Substitutions in a minibinder against a Eubacteriales thioesterase

Target thioesterase: MIQVGCKGHAALRVTTENTARAMGSGELPVLATPAVAALVEKTCWQAIAPELELGMTTVGTSLQLAHTAPTPIGMVVQCDCEVLEVTDRRVRFGFRVYDDVTEVAGGEHERYLVDAERFLKKAESKI

Starting binder, 64 residues: QTIVERLLELAERLMAYIDTLVMAFAYYRSKGDKRNEAYYAARVREGHRVYRELSAIIAELRAQ

In silico complex, binder last:
């Protein structure tokens, strides 16, 4: 099913809409840290989605992210991830994010395997 | 735009399409419609197979 060493890759172009200014996470028109976080999650969940039994999905449970360099509008960032550990229903990833000049972020991400219908119903029971 | 960039865009469109199939699967499962549930389950599995192949090709090209 999900194997240690499973890899994923995705990319994101920096636009006016995913800057810190646009997303409200800062004042500057550079790639927002929350946009990096979203790219990391997309890279990770899409890497393992084909390995899941139908009706199952994963939800993010933690993200340790160091965003260490800026990327301006017009550039592309890429994310590579790898499954480091699979324990029960938990999947832990390592990731790195880079533009064409330097690495700009890195860290680890954890996702939890859930039944999609049951998880959503539980969340909706709060209303 | 490079060939690798075009393939990455294709992979994104394919996953978005697979998501629509997953939504259809979930809908018919919730209605107890087993025929349509099985139909869309098979289509999701086919979509994932194609996505794996495309991802492998992209990985090979990036390694060159």
């Amino acid at each position: 099913m999900i194997q240690v060493g499973c890899k994923g890759h995705a990319a994101l172009r920096v636009t006016t809409e995913n800057t810190a200014r646009a997303m409200g996470s800062g004042e500057l028109p550079v790639l927002a840290t929350p946009a990096v976080a979203a790219l990391v999650e997309k890279t990770c969940w899409q890497a393992i989605a084909p390995e899941l039994e139908l009706g199952m999905t994963t939800v993010g449970t933690s993200l340790q992210l160091a965003h260490t360099a800026p990327t301006p509008i017009g550039m592309v960032v890429q994310c590579d991830c790898e499954v480091l550990e699979v324990t029960d229903r938990r999947v832990r990833f390592g990731f790195r994010v880079y533009d064409d000049v330097t690495e700009v972020a890195g860290g680890e991400h954890e996702r939890y395997l859930v039944d999609a219908e049951r998880f959503l119903k539980k969340a909706e029971s709060k209303i | 735009q490079t060939i690798v960039e075009r393939l990455l865009e294709l992979a994104e469109r394919l996953m978005a399409y697979i998501d629509t199939l997953v939504m259809a699967f979930a809908y018919y499962r919730s209605k107890g419609d087993k025929r349509n549930e099985a139909y869309y389950a098979a289509r999701v599995r086919e979509g994932h197979r194609v996505y794996r192949e495309l991802s492998a090709i992209i990985a090979e090209l990036r390694a060159q």

The binder lays two helices across a site made of helix, strand and loop. On its first helix, L8 rests on target H9, E12 pairs with target K42, and M15 covers target W45 and Q46. Binder F25 and, from the second helix, V44 meet the target's loop residue L54. Binder H48, Y51 and R52 gather around target P50, while R62 reaches target H9, D80 and Y98. All structures and binding effects here come from computation rather than experiment.

The first variant combines F25Y and V44Y, replacing both binder residues that lie against target L54. The result is a large predicted loss, with no reliable placement of the binder. Added hydroxyls or extra bulk at 44 may disturb this nonpolar contact, but the two substitutions cannot be separated.

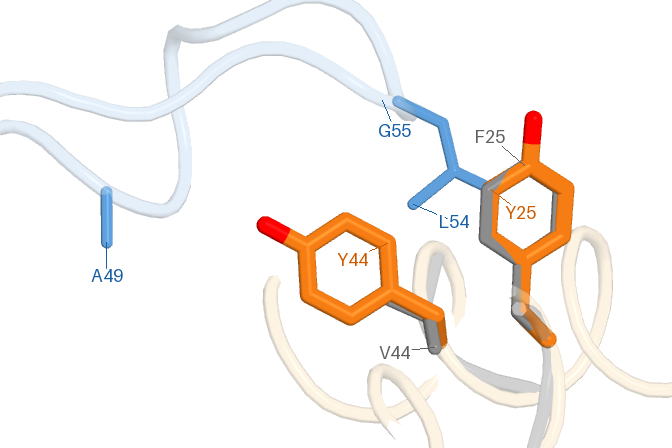
F25Y and V44Y overlaid on the earlier pose near target A49, L54 and G55, with old side chains gray, new ones orange and target residues blue. These views use one predicted model apiece and draw its polar contacts as dashes; the text follows the consensus of the predictions, so the two can differ.

R45L changes a second-helix arginine that has no consistent contact with the target. The variant is predicted to bind worse than the start. Its position on the target is uncertain, and the contacts do not explain the loss.

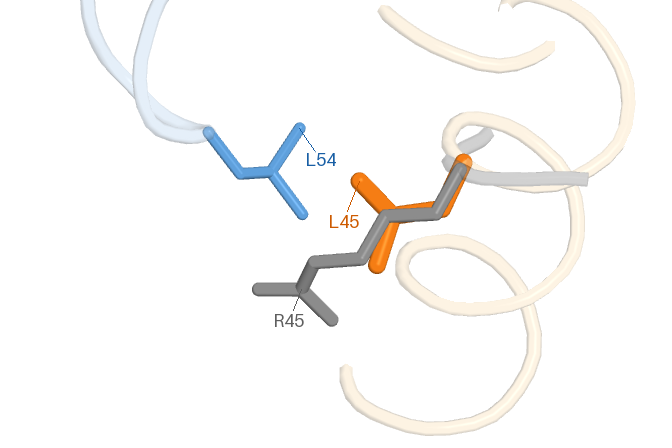
R45L beside target L54.

R29T and R45M come together, the first replacing a binder arginine that only grazes target G55, D115 and E117. The pair underperforms by a wide margin in silico and yields no dependable complex. Removing two positive charges may weaken attraction to a site with several acidic residues.

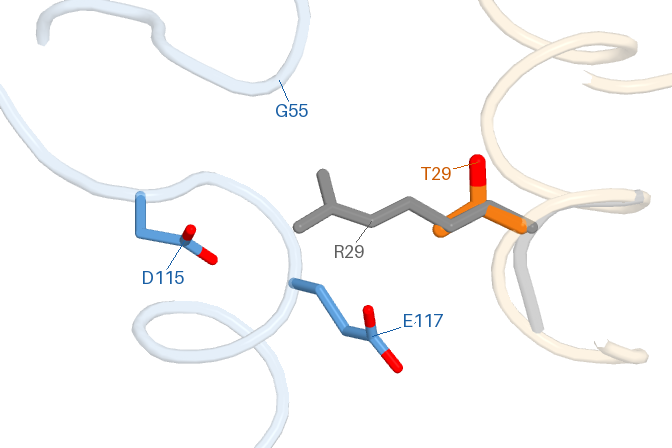
R29T overlaid on the earlier pose near target G55, D115 and E117.

M15H puts histidine in place of the first-helix methionine lying across target W45 and Q46. This variant is predicted to bind far more weakly, and its docking is unresolved. A flexible, nonpolar methionine probably fits against tryptophan better than a rigid, polar ring does.

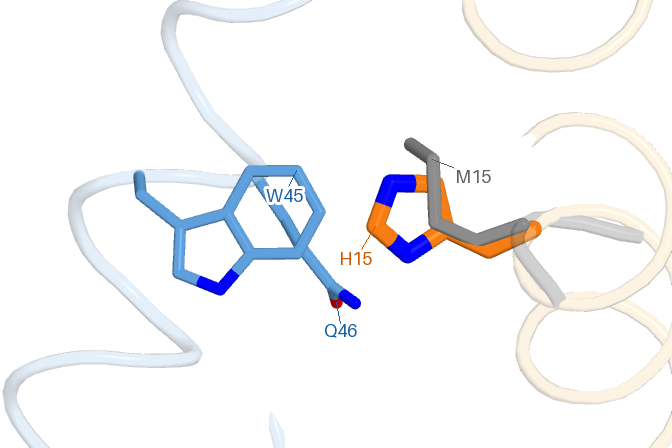
M15H overlaid on the earlier pose near target W45 and Q46.

M15S changes the same methionine, alongside H48W at a second-helix contact with target P50. The combination is far inferior by the score, with no trustworthy binding geometry. Serine likely gives up the methionine's nonpolar coverage, though the bulky tryptophan could also be responsible.

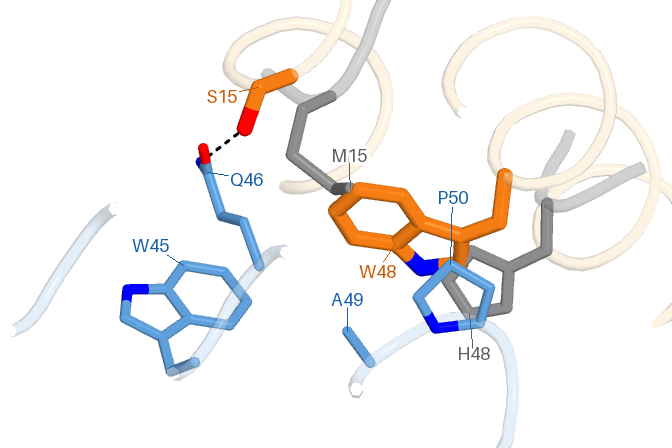
M15S and H48W with target W45, Q46, A49 and P50.

S30R lengthens a first-helix residue that makes no lasting contact with the target. A predicted loss follows. The binder cannot be placed with confidence, and no old contact accounts for the result.

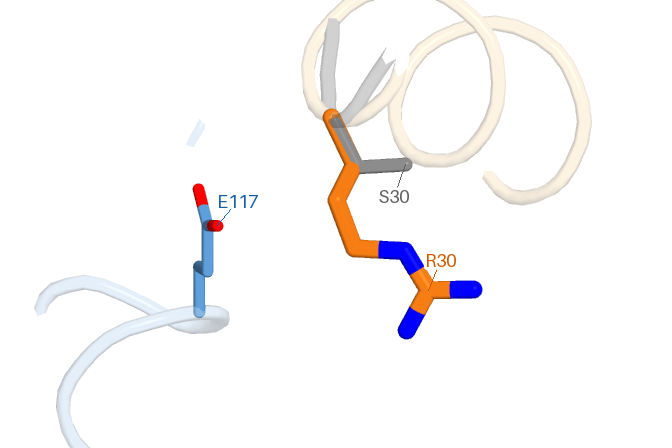
S30R overlaid on the earlier pose near target E117.

V44R and R52E alter two second-helix contacts. Binder V44 touches target L54, while R52 rests on target P50, hydrogen-bonds to its backbone and forms a salt bridge with target E51. The variant is predicted to bind much worse and has no well-defined pose. Either change could be costly, since one puts a charge beside leucine and the other sets two glutamates face to face.

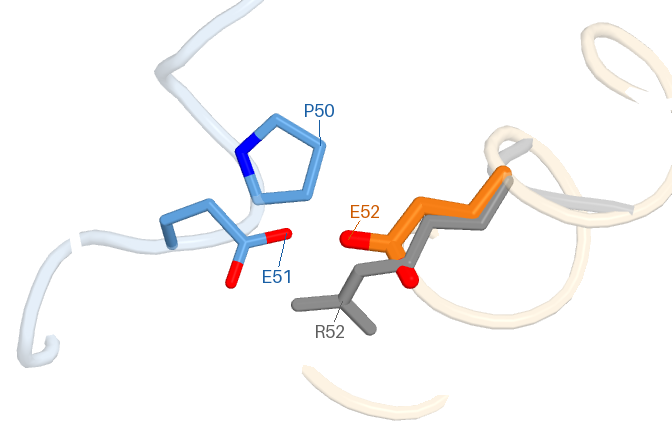
R52E overlaid on the earlier pose near target P50 and E51.

V44A, again made on the starting design, trims the valine that meets target L54. It brings a predicted gain and becomes the running best. Alanine keeps the contact, and binder R45 now leans on L54 too. A smaller side chain may let the helix settle closer to the loop, consistent with the losses in the pairs carrying tyrosine or arginine here.

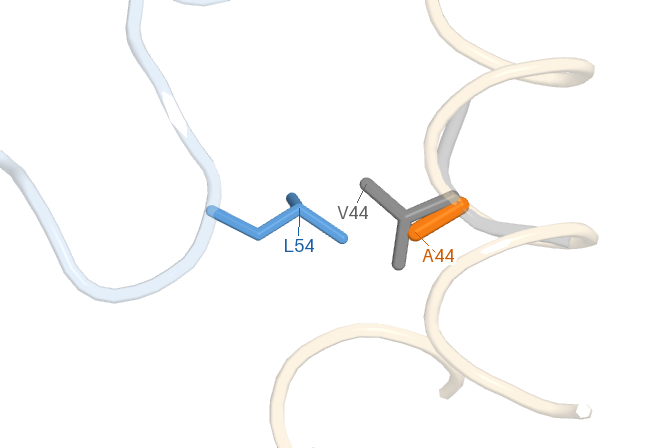
V44A beside target L54.

With A44 carried forward, R45H replaces the arginine now touching target L54. The variant falls far below the running best in silico, leaving the binder's placement in doubt. Histidine may lack the reach of arginine, whose long hydrocarbon stem can lie against leucine while its charge stays in water.

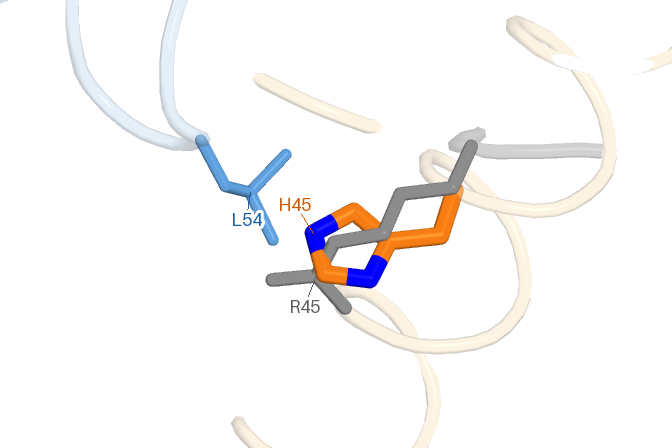
R45H beside target L54.

L8R and R52I replace the binder leucine on target H9 and the arginine that bonds to the target's P50 backbone and E51. The predicted loss is large, and no convincing complex emerges. Isoleucine can make neither polar interaction, a plausible cause, although L8R may contribute.

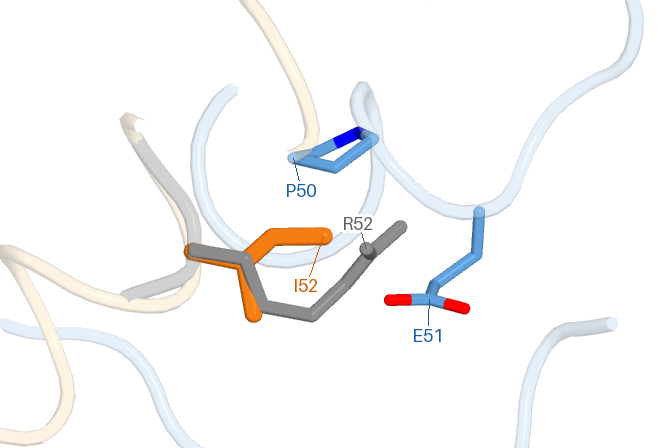
R52I overlaid on the earlier pose near target P50 and E51.

R52Y changes that partner of target P50 and E51 on its own. The variant is predicted to bind far more weakly, with its orientation unsettled. Like glutamate and isoleucine, tyrosine carries no positive charge, which suggests that the salt bridge matters.

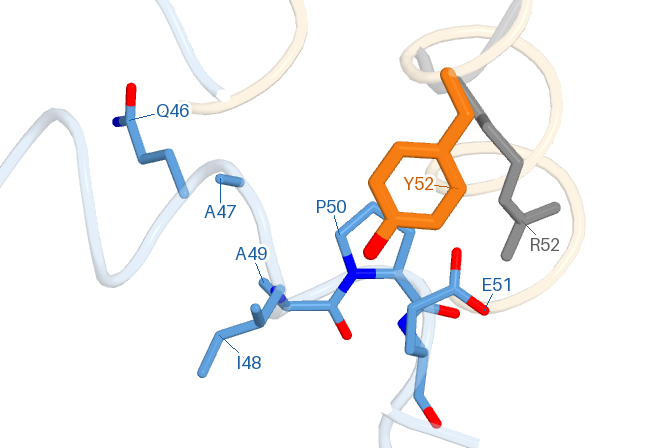
R52Y overlaid on the earlier pose beside target Q46 through E51.

L8H swaps the first-helix leucine resting on target H9 for histidine. It is inferior to the running best by the score. Yet the new ring hydrogen-bonds to target H9 and touches both H9 and A10. That bond may not repay the cost of stripping water from a polar side chain, so added contacts need not mean a better design.

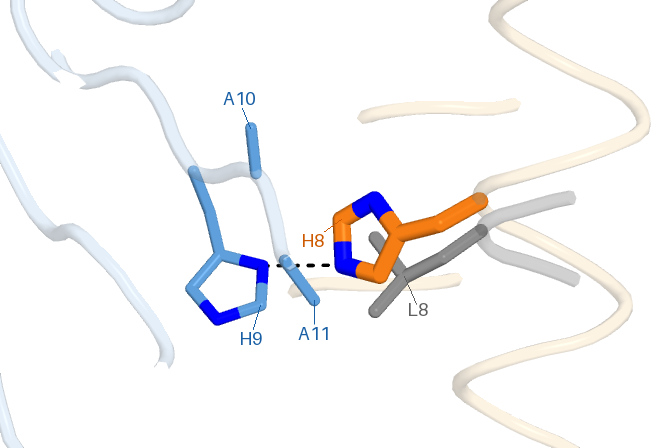
L8H with target H9, A10 and A11.

R45F places an aromatic ring where the binder's arginine lies along target L54. It underperforms heavily in silico, and the bound arrangement is unclear. Taken with the leucine, methionine and histidine variants, this suggests that nonpolar surface alone cannot replace arginine's combination of length, flexibility and charge.

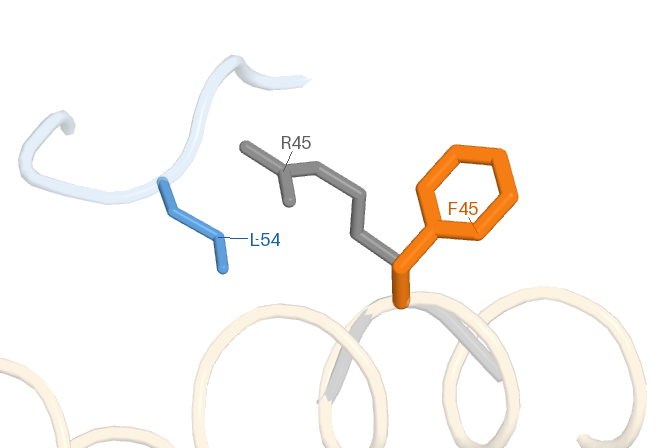
R45F overlaid on the earlier pose near target L54.

A26L and R52K change a first-helix alanine with no regular target contact and the arginine bonded to target P50 and E51. The variant is predicted to bind more tightly, and both substitutions join A44 in the running best. Binder L26 now lies against target E117. K52 loses the backbone hydrogen bond but rests on P50 and retains the salt bridge to E51. Charge therefore seems more important at 52 than that hydrogen bond, though the gain cannot be assigned to either substitution alone.

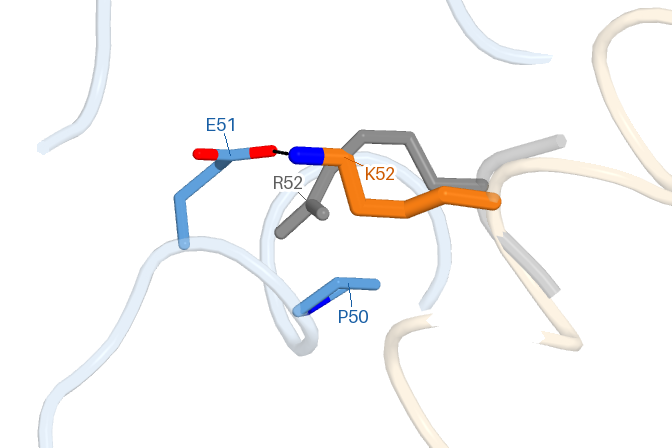
R52K with target P50 and E51.

A11R extends another first-helix alanine that has no persistent partner on the target. It outperforms the running best in silico and is carried forward. The arginine hydrogen-bonds to the backbone of target H9, and elsewhere binder Y51 gains a hydrogen bond to target Q46. The long side chain probably helps by reaching a strand that alanine cannot, while leaving binder L8 in place.

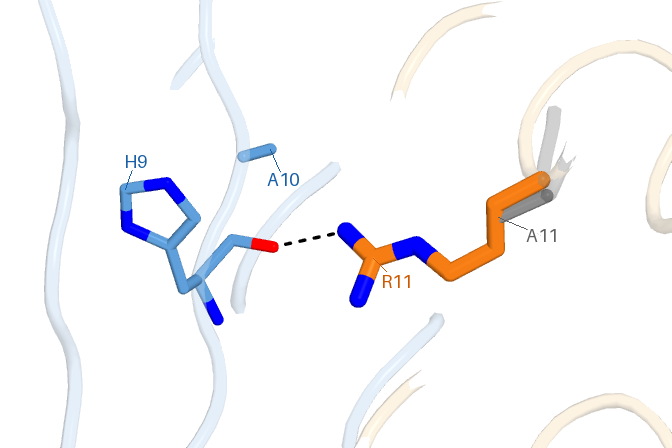
A11R with target H9 and A10.

A41L enlarges a second-helix alanine that only brushes target L54. The variant is predicted to bind worse, so the running best stands. Binder L41 and V22 both make contact with L54, but R45 loses its own. The leucine may displace a more useful arrangement around the loop.

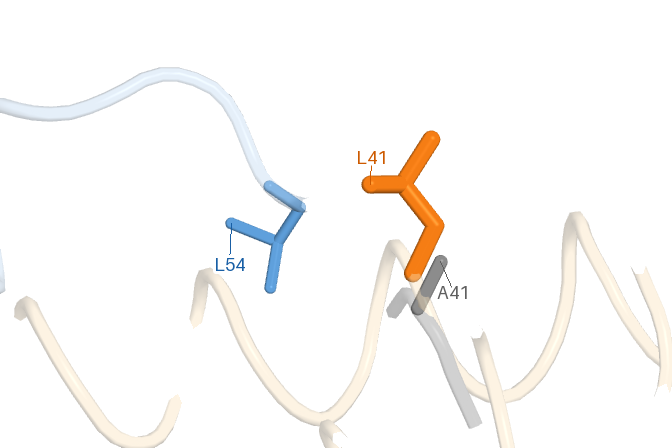
A41L beside target L54.

The best design overall carries A11R, A26L, V44A and R52K, and is predicted to bind far better than the start. Its interface is modelled with confidence and also includes salt bridges from binder E5 to target R13 and from binder R29 to target E117.

Final binder: QTIVERLLELRERLMAYIDTLVMAFLYYRSKGDKRNEAYYAARAREGHRVYKELSAIIAELRAQ

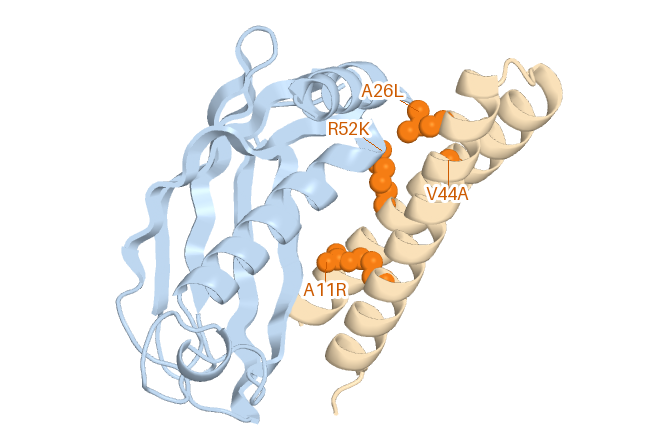
The final complex, with the target pale blue, the binder pale orange and side chains that differ from the start as orange spheres.

Around target L54, the predictions favor a small alanine at binder position 44 and arginine at 45, with F25 and A41 retained. At target P50 and E51, they favor a long, positive side chain at binder position 52, accompanied by H48 and Y51. Methionine at 15 is preferred against target W45 and Q46, and leucine at 8 with arginine at 11 beside target H9. Leucine at 26 adds a contact with target E117, though its support comes only from a paired substitution. Binder E5, E12, R29 and R62 supply further modelled salt bridges, none tested alone. The predictions argue against crowding the L54 loop, replacing R45, removing the positive charge at 52, or putting polar side chains at 8 and 15.